# Nanobody variants against a bacterial YCII-related domain-containing protein

The target is a bacterial YCII-related domain-containing protein, and the sequence used may cover only one domain. Its site consists of two helical stretches and nearby loops, where hydrophobic side chains lie among acidic and basic ones. The binder is a nanobody (VHH) of 113 residues.

Target sequence: MFIIDLKYIVPLEQLDEHMAAHVKYLDKYYKADVFIMSGRKVPRTGGIILAQADSKEILEKIIADDPFHQHKLAKFTITEFIASQSHPDLKGLIR

Starting binder sequence: EVQLVESGGGVVQPGGSLRLSCVASRIIVSRHNMAWYRQTPGNQRDWLATILKFGEIVQADSVKGRFTVSRDNAKNTVYLQMNSLRPEDTALYYCRDSRQGYWGQGTLVTVSS

Co-folded model of the target and the binder:
């Protein structure tokens, strides 16, 4: 399991200009069973994506497809973790 | 029980090509992300490539431009086409269902002059 942390490095207006393309990108990888959930930080300094993949390397390539990465709007950090415990309703996601 | 059976390995000269096959049972390969790995003795299995269920292919930099993944949904089979083979490609090759984590016995590829 992985956490993808986005830190916005430009004014929010520039992120908003690319937001529709970013949402479409997220939907592609939800449909591919790679992204599980995502959301914006409070305060709005960035975002978080919860992902599952075979390796960190595949996620590095998937991040390169993000309009926020392509236009250099955010700094991306990937943390790997083992999903050893979960809420019962999410049990299928840790497999 | 999910079963993955790899085949098509063998001995090949440097610069040669091989096509590996992975025949799946009790899963439908087009509904899963399917991956290829390789392993040398005493080392971890290295990820090589994944075909996502919608058909998009993601490859490790180590094999970019030389290896290609495809699938045949009618035969429930995933392929690894290996071109421009090098001695360092000598390994045991595995396919994997990325979600279920099953491994086969693998197929041996030996690249030697």
């Amino acid at each position: 399991m992985f956490i993808i942390d986005l830190k916005y490095i430009v004014p929010l207006e520039q992120l908003d200009e690319h937001m529709a393309a970013h949402v479409k990108y997220l939907d592609k990888y939800y449909k591919a069973d790679v992204f599980i959930m995502s959301g914006r930080k409070v305060p709005r300094t960035g975002g978080i994506i919860l992902a599952q993949a075979d390796s960190k390397e595949i996620l590095e390539k998937i991040i390169a497809d993000d309009p926020f990465h392509q236009h250099k709007l955010a700094k991306f950090t990937i943390t790997e973790f083992i999903a050893s415990q979960s809420h019962p309703d999410l049990k299928g996601l840790i497999r | 029980e999910v079963q993955l059976v790899e085949s098509g390995g063998g001995v090949v000269q440097p610069g040669g090509s091989l096509r590996l096959s992975c025949v799946a049972s009790r899963i439908i390969v087009s509904r899963h992300n399917m991956a290829w790995y390789r392993q040398t003795p005493g080392n971890q299995r290295d990820w090589l490539a994944t075909i996502l269920k919608f058909g998009e292919i993601v490859q490790a930099d180590s094999v970019k431009g030389r290896f290609t993944v495809s699938r045949d949904n009618a035969k429930n089979t995933v392929y690894l086409q290996m071109n421009s083979l090098r001695p360092e490609d000598t390994a045991l090759y595995y396919c994997r269902d990325s979600r279920q984590g099953y491994w086969g016995q693998g197929t041996l590829v030996t690249v030697s002059s």

All structures and effects on binding described here come from computed models of the complex, not from measurement. Each design is compared with the parent sequence, meaning the best one up to that point. Changes always refer to the binder, and numbering runs sequentially along each chain rather than following an antibody scheme.

## CDR2 and the flanking loops

With p.Val58His, predicted binding rises sharply. In CDR2, valine rests against target Ile58 and Lys61, whereas histidine keeps only the Ile58 contact. Elsewhere, binder Leu52 gains packing against target Val34, and binder Glu56 against target Tyr29. The benefit may therefore come from better seating of the whole loop. This design becomes the parent sequence.

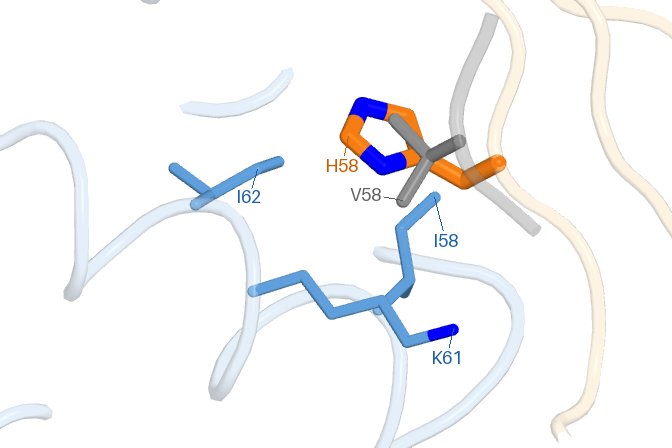
The p.Val58His change is shown with the old side chain in gray, the new one in orange, and target Ile58, Lys61 and Ile62 in blue. Each close-up shows one of several predicted models, with close polar atoms joined by dashes; the text follows the consensus of the predictions, so the two can differ.

The pair p.Phe54Met + p.Arg99Gln is expected to strengthen the complex. In CDR2, Phe54 lies against target Lys31 and Ala32, while the more flexible methionine reaches Lys28, Tyr29 and Ala32. In CDR3, glutamine replaces a salt bridge to target Asp33 with a hydrogen bond and packing. Either change could account for the gain, and both are carried forward.

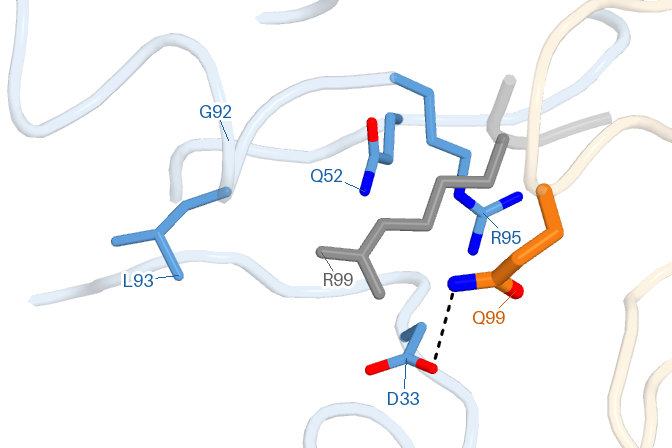
The p.Arg99Gln change is shown with target Asp33, Gln52 and Arg95.

In a word, the prediction for p.Leu52Met is worse. Leucine at this CDR2 position sits against target Val34, but methionine only grazes Ala32 and Val34. Binder Glu56 also loses its packing with target Tyr29, and binder Asp61 its salt bridge to target Lys61. The branched leucine seems to fit this small hydrophobic patch better, and it is retained.

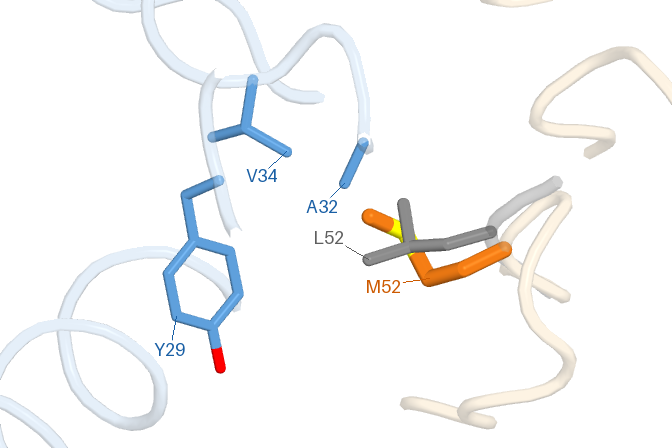
The p.Leu52Met change is shown with target Tyr29, Ala32 and Val34.

For p.Asn33Tyr + p.Thr50Ile, the computed verdict is strongly detrimental. In the parent sequence, Asn33 of CDR1 hydrogen-bonds to the backbone of target Ala32, while Thr50 of CDR2 bonds to target Asp54 and touches Ile58. Tyrosine is much bulkier than asparagine, and isoleucine lacks threonine's hydroxyl, so both bonds may be at risk. The variant cannot be placed reliably on the target and is dropped.

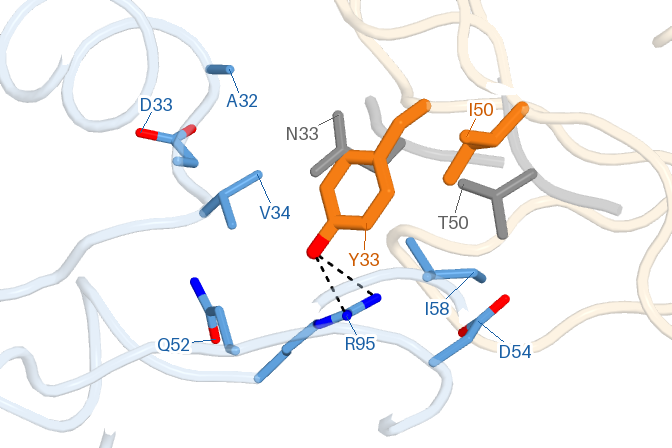
The changes p.Asn33Tyr + p.Thr50Ile are shown with target Ala32, Asp33, Asp54 and Ile58.

The design p.His58Phe + p.Gln59Glu merits attention because it improves modelled binding. Where histidine meets only target Ile58, phenylalanine spans Ile58, Lys61 and Ile62, a helical surface whose aliphatic groups suit a nonpolar ring. Next door in CDR2, Glu59 keeps the backbone hydrogen bond to target Lys61 and adds a complementary charge. The broader packing is a plausible cause, although the changes are not tested separately. Both enter the parent sequence.

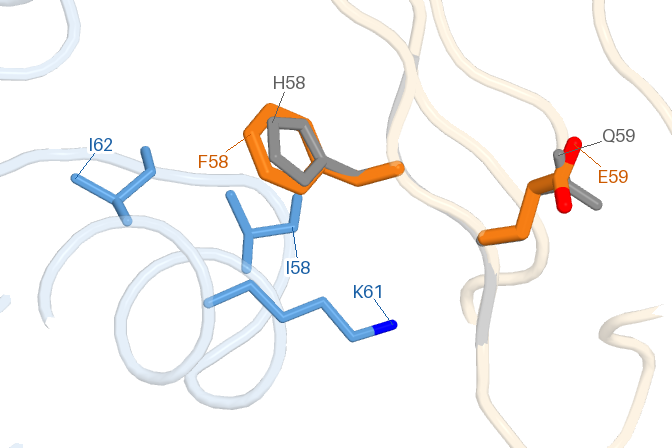
The changes p.His58Phe + p.Gln59Glu are shown with target Ile58, Lys61 and Ile62.

For p.Asn33Gln + p.Gln99Leu, the predicted outcome is a loss of affinity. The longer amide in CDR1 gives up the bond to the backbone of target Ala32 and makes only faint contact. In CDR3, leucine settles against target Gln52, abandoning the hydrogen bonds to target Asp33 and Arg95. Both positions thus lose polar interactions, and neither change is kept.

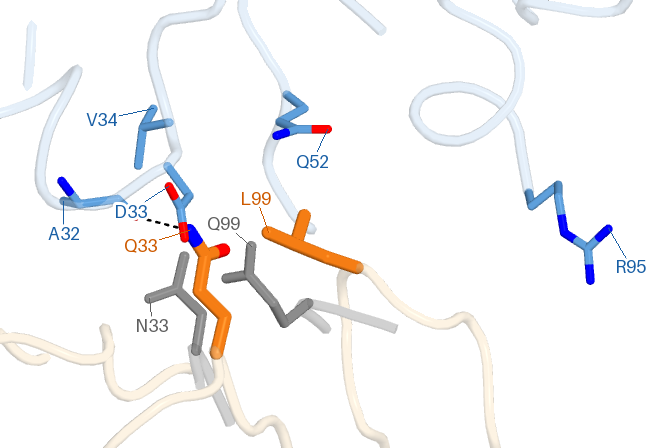
The changes p.Asn33Gln + p.Gln99Leu are shown with target Ala32, Asp33, Gln52 and Arg95.

## The target helices and their adjoining loops

With p.Phe58Leu + p.Gln99Lys, predicted binding falls steeply. Of the helical patch covered by phenylalanine, leucine retains only target Ile62. Lysine loses glutamine's hydrogen bonds and merely brushes target Arg95, a like charge. In the binder framework, Tyr37 loses its bond to the backbone of target Asp54, and Trp47 trades target Asp54 and Ser55 for Lys61. New packing elsewhere does not appear to compensate, and the parent sequence stands.

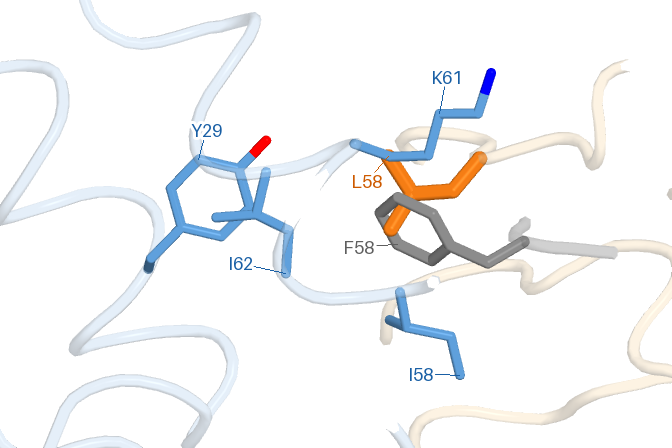
The p.Phe58Leu change is shown with target Tyr29, Ile58, Lys61 and Ile62.

The pair p.Ala35Lys + p.Met54Glu is expected to weaken the complex greatly. Ala35 in CDR1 lies just within reach of target Asp54, and binder Met54 rests on target Lys28 and Ala32. Lysine may be too long for the space, and glutamate may be a poor substitute for nonpolar packing. No dependable model of the complex is available to distinguish these ideas, and the design is set aside.

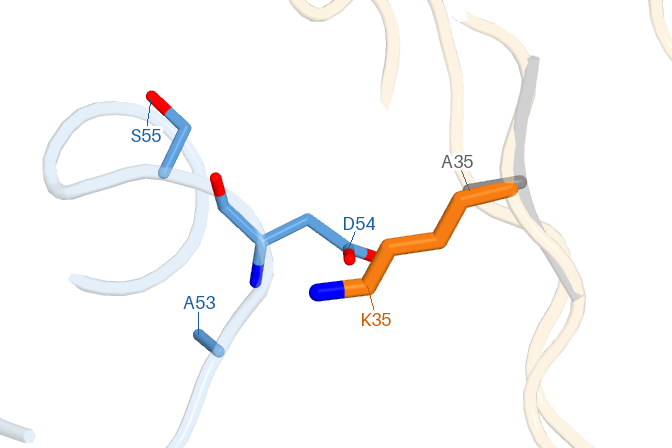
The p.Ala35Lys change is laid onto the pose of the parent sequence, beside target Ala53, Asp54 and Ser55.

In short, p.Asn33Asp + p.Phe58Trp is predicted to be far worse. Aspartate lacks the amide donor with which asparagine can bond to the backbone of target Ala32. Tryptophan may overfill the space that phenylalanine occupies along target Ile58, Lys61 and Ile62. Both explanations are tentative because the binder's placement is uncertain. The parent sequence is unchanged.

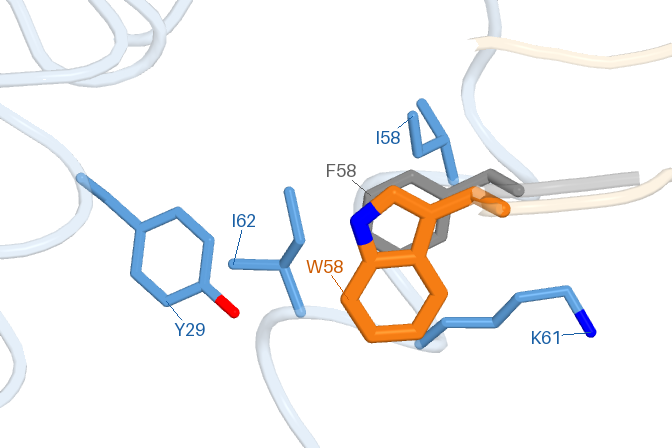
The p.Phe58Trp change is shown with target Tyr29, Ile58, Lys61 and Ile62.

The modelled verdict on p.Phe58Val + p.Glu59Asp is highly detrimental. Valine reaches target Lys61 but neither of the isoleucines that the ring covers, and Asp59 no longer makes the backbone hydrogen bond to that lysine. Binder Leu52 also shifts from target Val34 to Tyr29, and binder Lys64 approaches the like-charged target Lys61. Shortening these adjacent side chains appears to unsettle CDR2, so neither change is adopted.

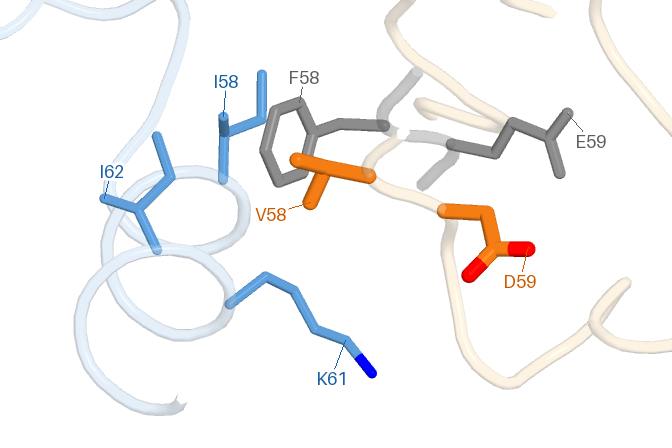
The changes p.Phe58Val + p.Glu59Asp are shown with target Ile58, Lys61 and Ile62.

The design p.Thr50Trp merits attention because it severely impairs modelled binding. Tryptophan spreads across target Val34, Ala53, Asp54 and Ile58 but forfeits threonine's hydrogen bond to Asp54. Binder Leu52 and Asp61 lose their packing with target Val34 and Glu57, respectively, and binder Glu59 loses its backbone bond to target Lys61. The large ring probably gains its own contacts by pushing its neighbors away from the target. Threonine stays.

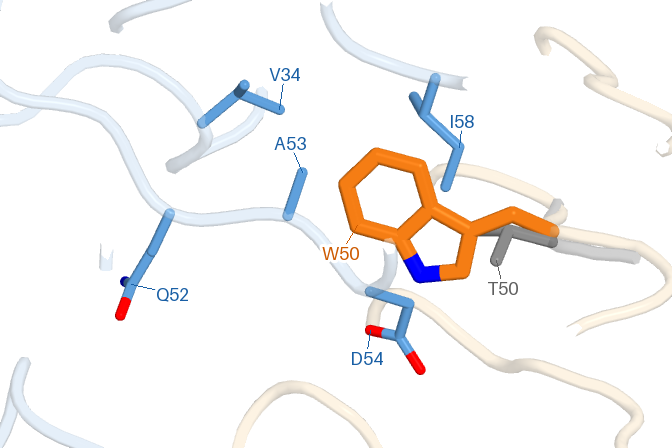
The p.Thr50Trp change is shown with target Val34, Ala53, Asp54 and Ile58.

For p.Phe58Leu + p.Gln99Arg, the predicted outcome is a large loss of affinity. Leucine again holds only target Ile62, and binder Tyr37 and Trp47 again lose contacts around target Asp54. Arginine replaces glutamine's hydrogen bonds with marginal contact to target Asp33 and Arg95. Its earlier salt bridge does not return, which suggests that this interaction depends on the surrounding sequence. The design is not carried forward.

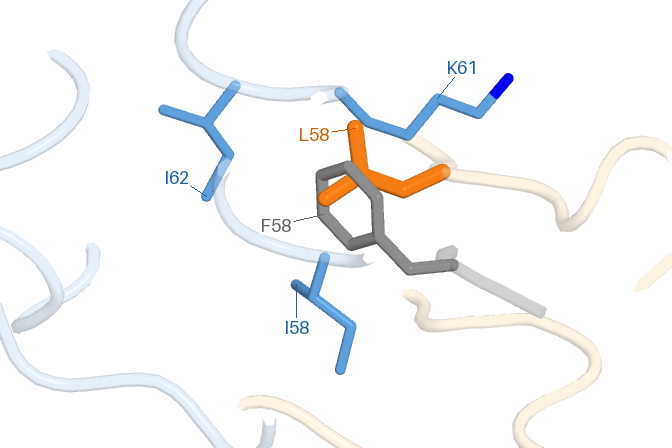
The p.Phe58Leu change is shown with target Ile58, Lys61 and Ile62.

## CDR3 and CDR2 across the site

With p.Phe58Leu + p.Ser98Gln, predicted binding goes down. In CDR3, glutamine preserves serine's hydrogen bond to target Asp54, packs against it and adds a backbone bond to target Arg95. Leucine, however, once more reaches only target Ile62, and framework contacts with target Asp54 thin out. This recurring pattern implicates Leu58 of the binder, although it is never tested alone. The parent sequence is kept.

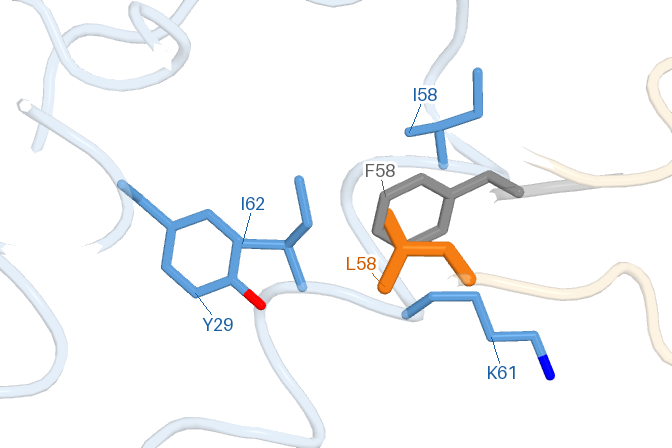
The p.Phe58Leu change is shown beside target Tyr29, Ile58, Lys61 and Ile62.

The pair p.Leu52Trp + p.Ser98Asp is expected to leave the complex much weaker. Tryptophan adds bulk where leucine fits against target Val34, and aspartate puts a negative charge where serine bonds to the acidic target Asp54. Crowding and repulsion are reasonable inferences, but the variant yields no trustworthy arrangement in which to check them. Both changes are discarded.

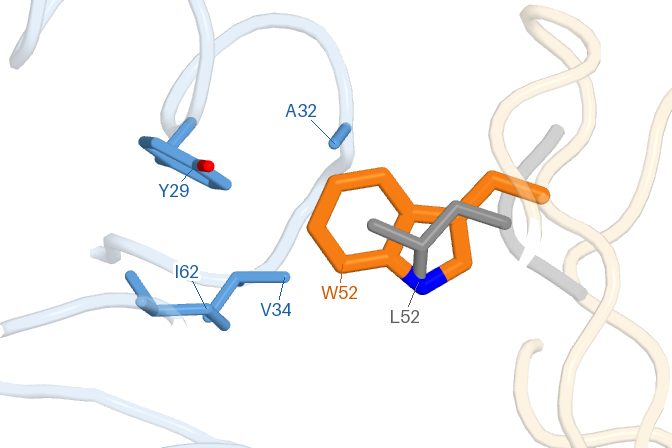
The p.Leu52Trp change is shown with target Tyr29, Ala32, Val34 and Ile62.

Summed up in a word, the prediction for p.Ser98His + p.Gln100Tyr is worse. Histidine keeps the hydrogen bond to target Asp54 and adds packing along Gln52, Ala53 and Asp54. Tyrosine lies against target Arg95, which glutamine scarcely reaches. These added CDR3 contacts do not explain the decline, and the parent sequence remains in place.

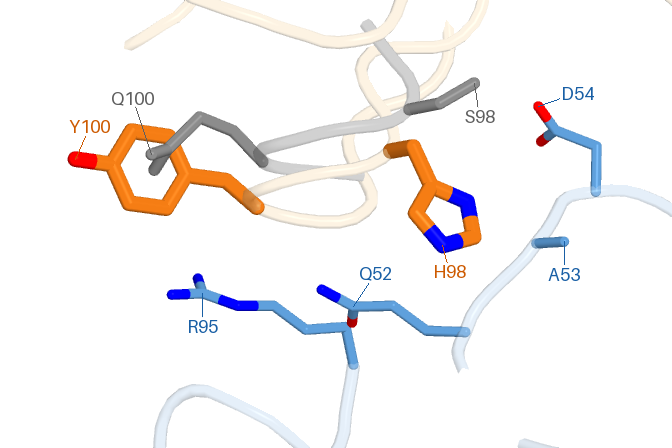
The changes p.Ser98His + p.Gln100Tyr are shown with target Gln52, Ala53, Asp54 and Arg95.

For p.Lys53Asn + p.Glu56Val, the computed verdict is detrimental. In CDR2, asparagine stays against target Ala32 but exchanges lysine's salt bridge with target Asp33 for hydrogen bonds to Asp33 and the Lys31 backbone. Valine makes no lasting contact, giving up glutamate's salt bridge to target Lys28 and its hydrogen bond and packing with Tyr29. These losses seem to outweigh any relief of repulsion near target Asp65, and the design is dropped.

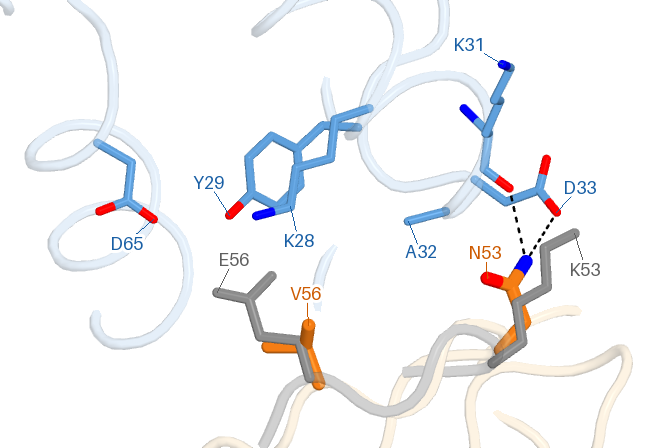
The changes p.Lys53Asn + p.Glu56Val are shown with target Lys28, Tyr29, Lys31, Asp33 and Asp65.

## The whole interface

The best design overall carries p.Phe54Met + p.Val58Phe + p.Gln59Glu + p.Arg99Gln relative to the start. It is predicted to bind far better than the starting sequence, and its interface is modelled with confidence.

Best binder sequence: EVQLVESGGGVVQPGGSLRLSCVASRIIVSRHNMAWYRQTPGNQRDWLATILKMGEIFEADSVKGRFTVSRDNAKNTVYLQMNSLRPEDTALYYCRDSQQGYWGQGTLVTVSS

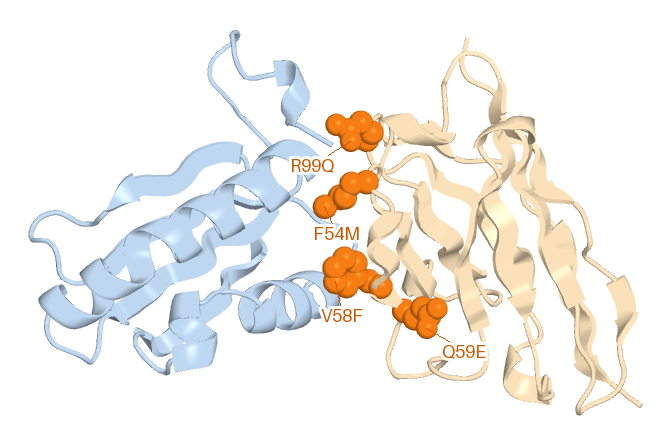
The whole complex is shown with the target in pale blue, the binder in pale orange, and side chains that differ from the start as orange spheres.

The predictions favor a medium-sized aromatic ring at binder position 58, with phenylalanine covering target Ile58, Lys61 and Ile62, and Glu59 alongside it. On the other helical stretch and its loop, they favor binder Leu52 against target Val34 and a flexible Met54 against target Lys28 and Ala32. Binder Lys53 and Glu56 supply charges that complement target Asp33 and Lys28.

The preferred polar contacts come mostly from neutral side chains: binder Asn33 for the backbone of target Ala32, Gln99 for target Asp33, and the small hydroxyl residues Thr50 and Ser98 for target Asp54. Binder Tyr37, Trp47 and Arg96 also engage that aspartate, although they are never varied.

The predictions disfavor tryptophan at binder position 50 and methionine at 52. On the less direct evidence of paired changes, they also disfavor aliphatic residues at 58, tryptophan at 52 or 58, and new charges at 33, 35, 54 or 98. Overall, they favor side chains that fit their own patch while leaving neighboring contacts intact.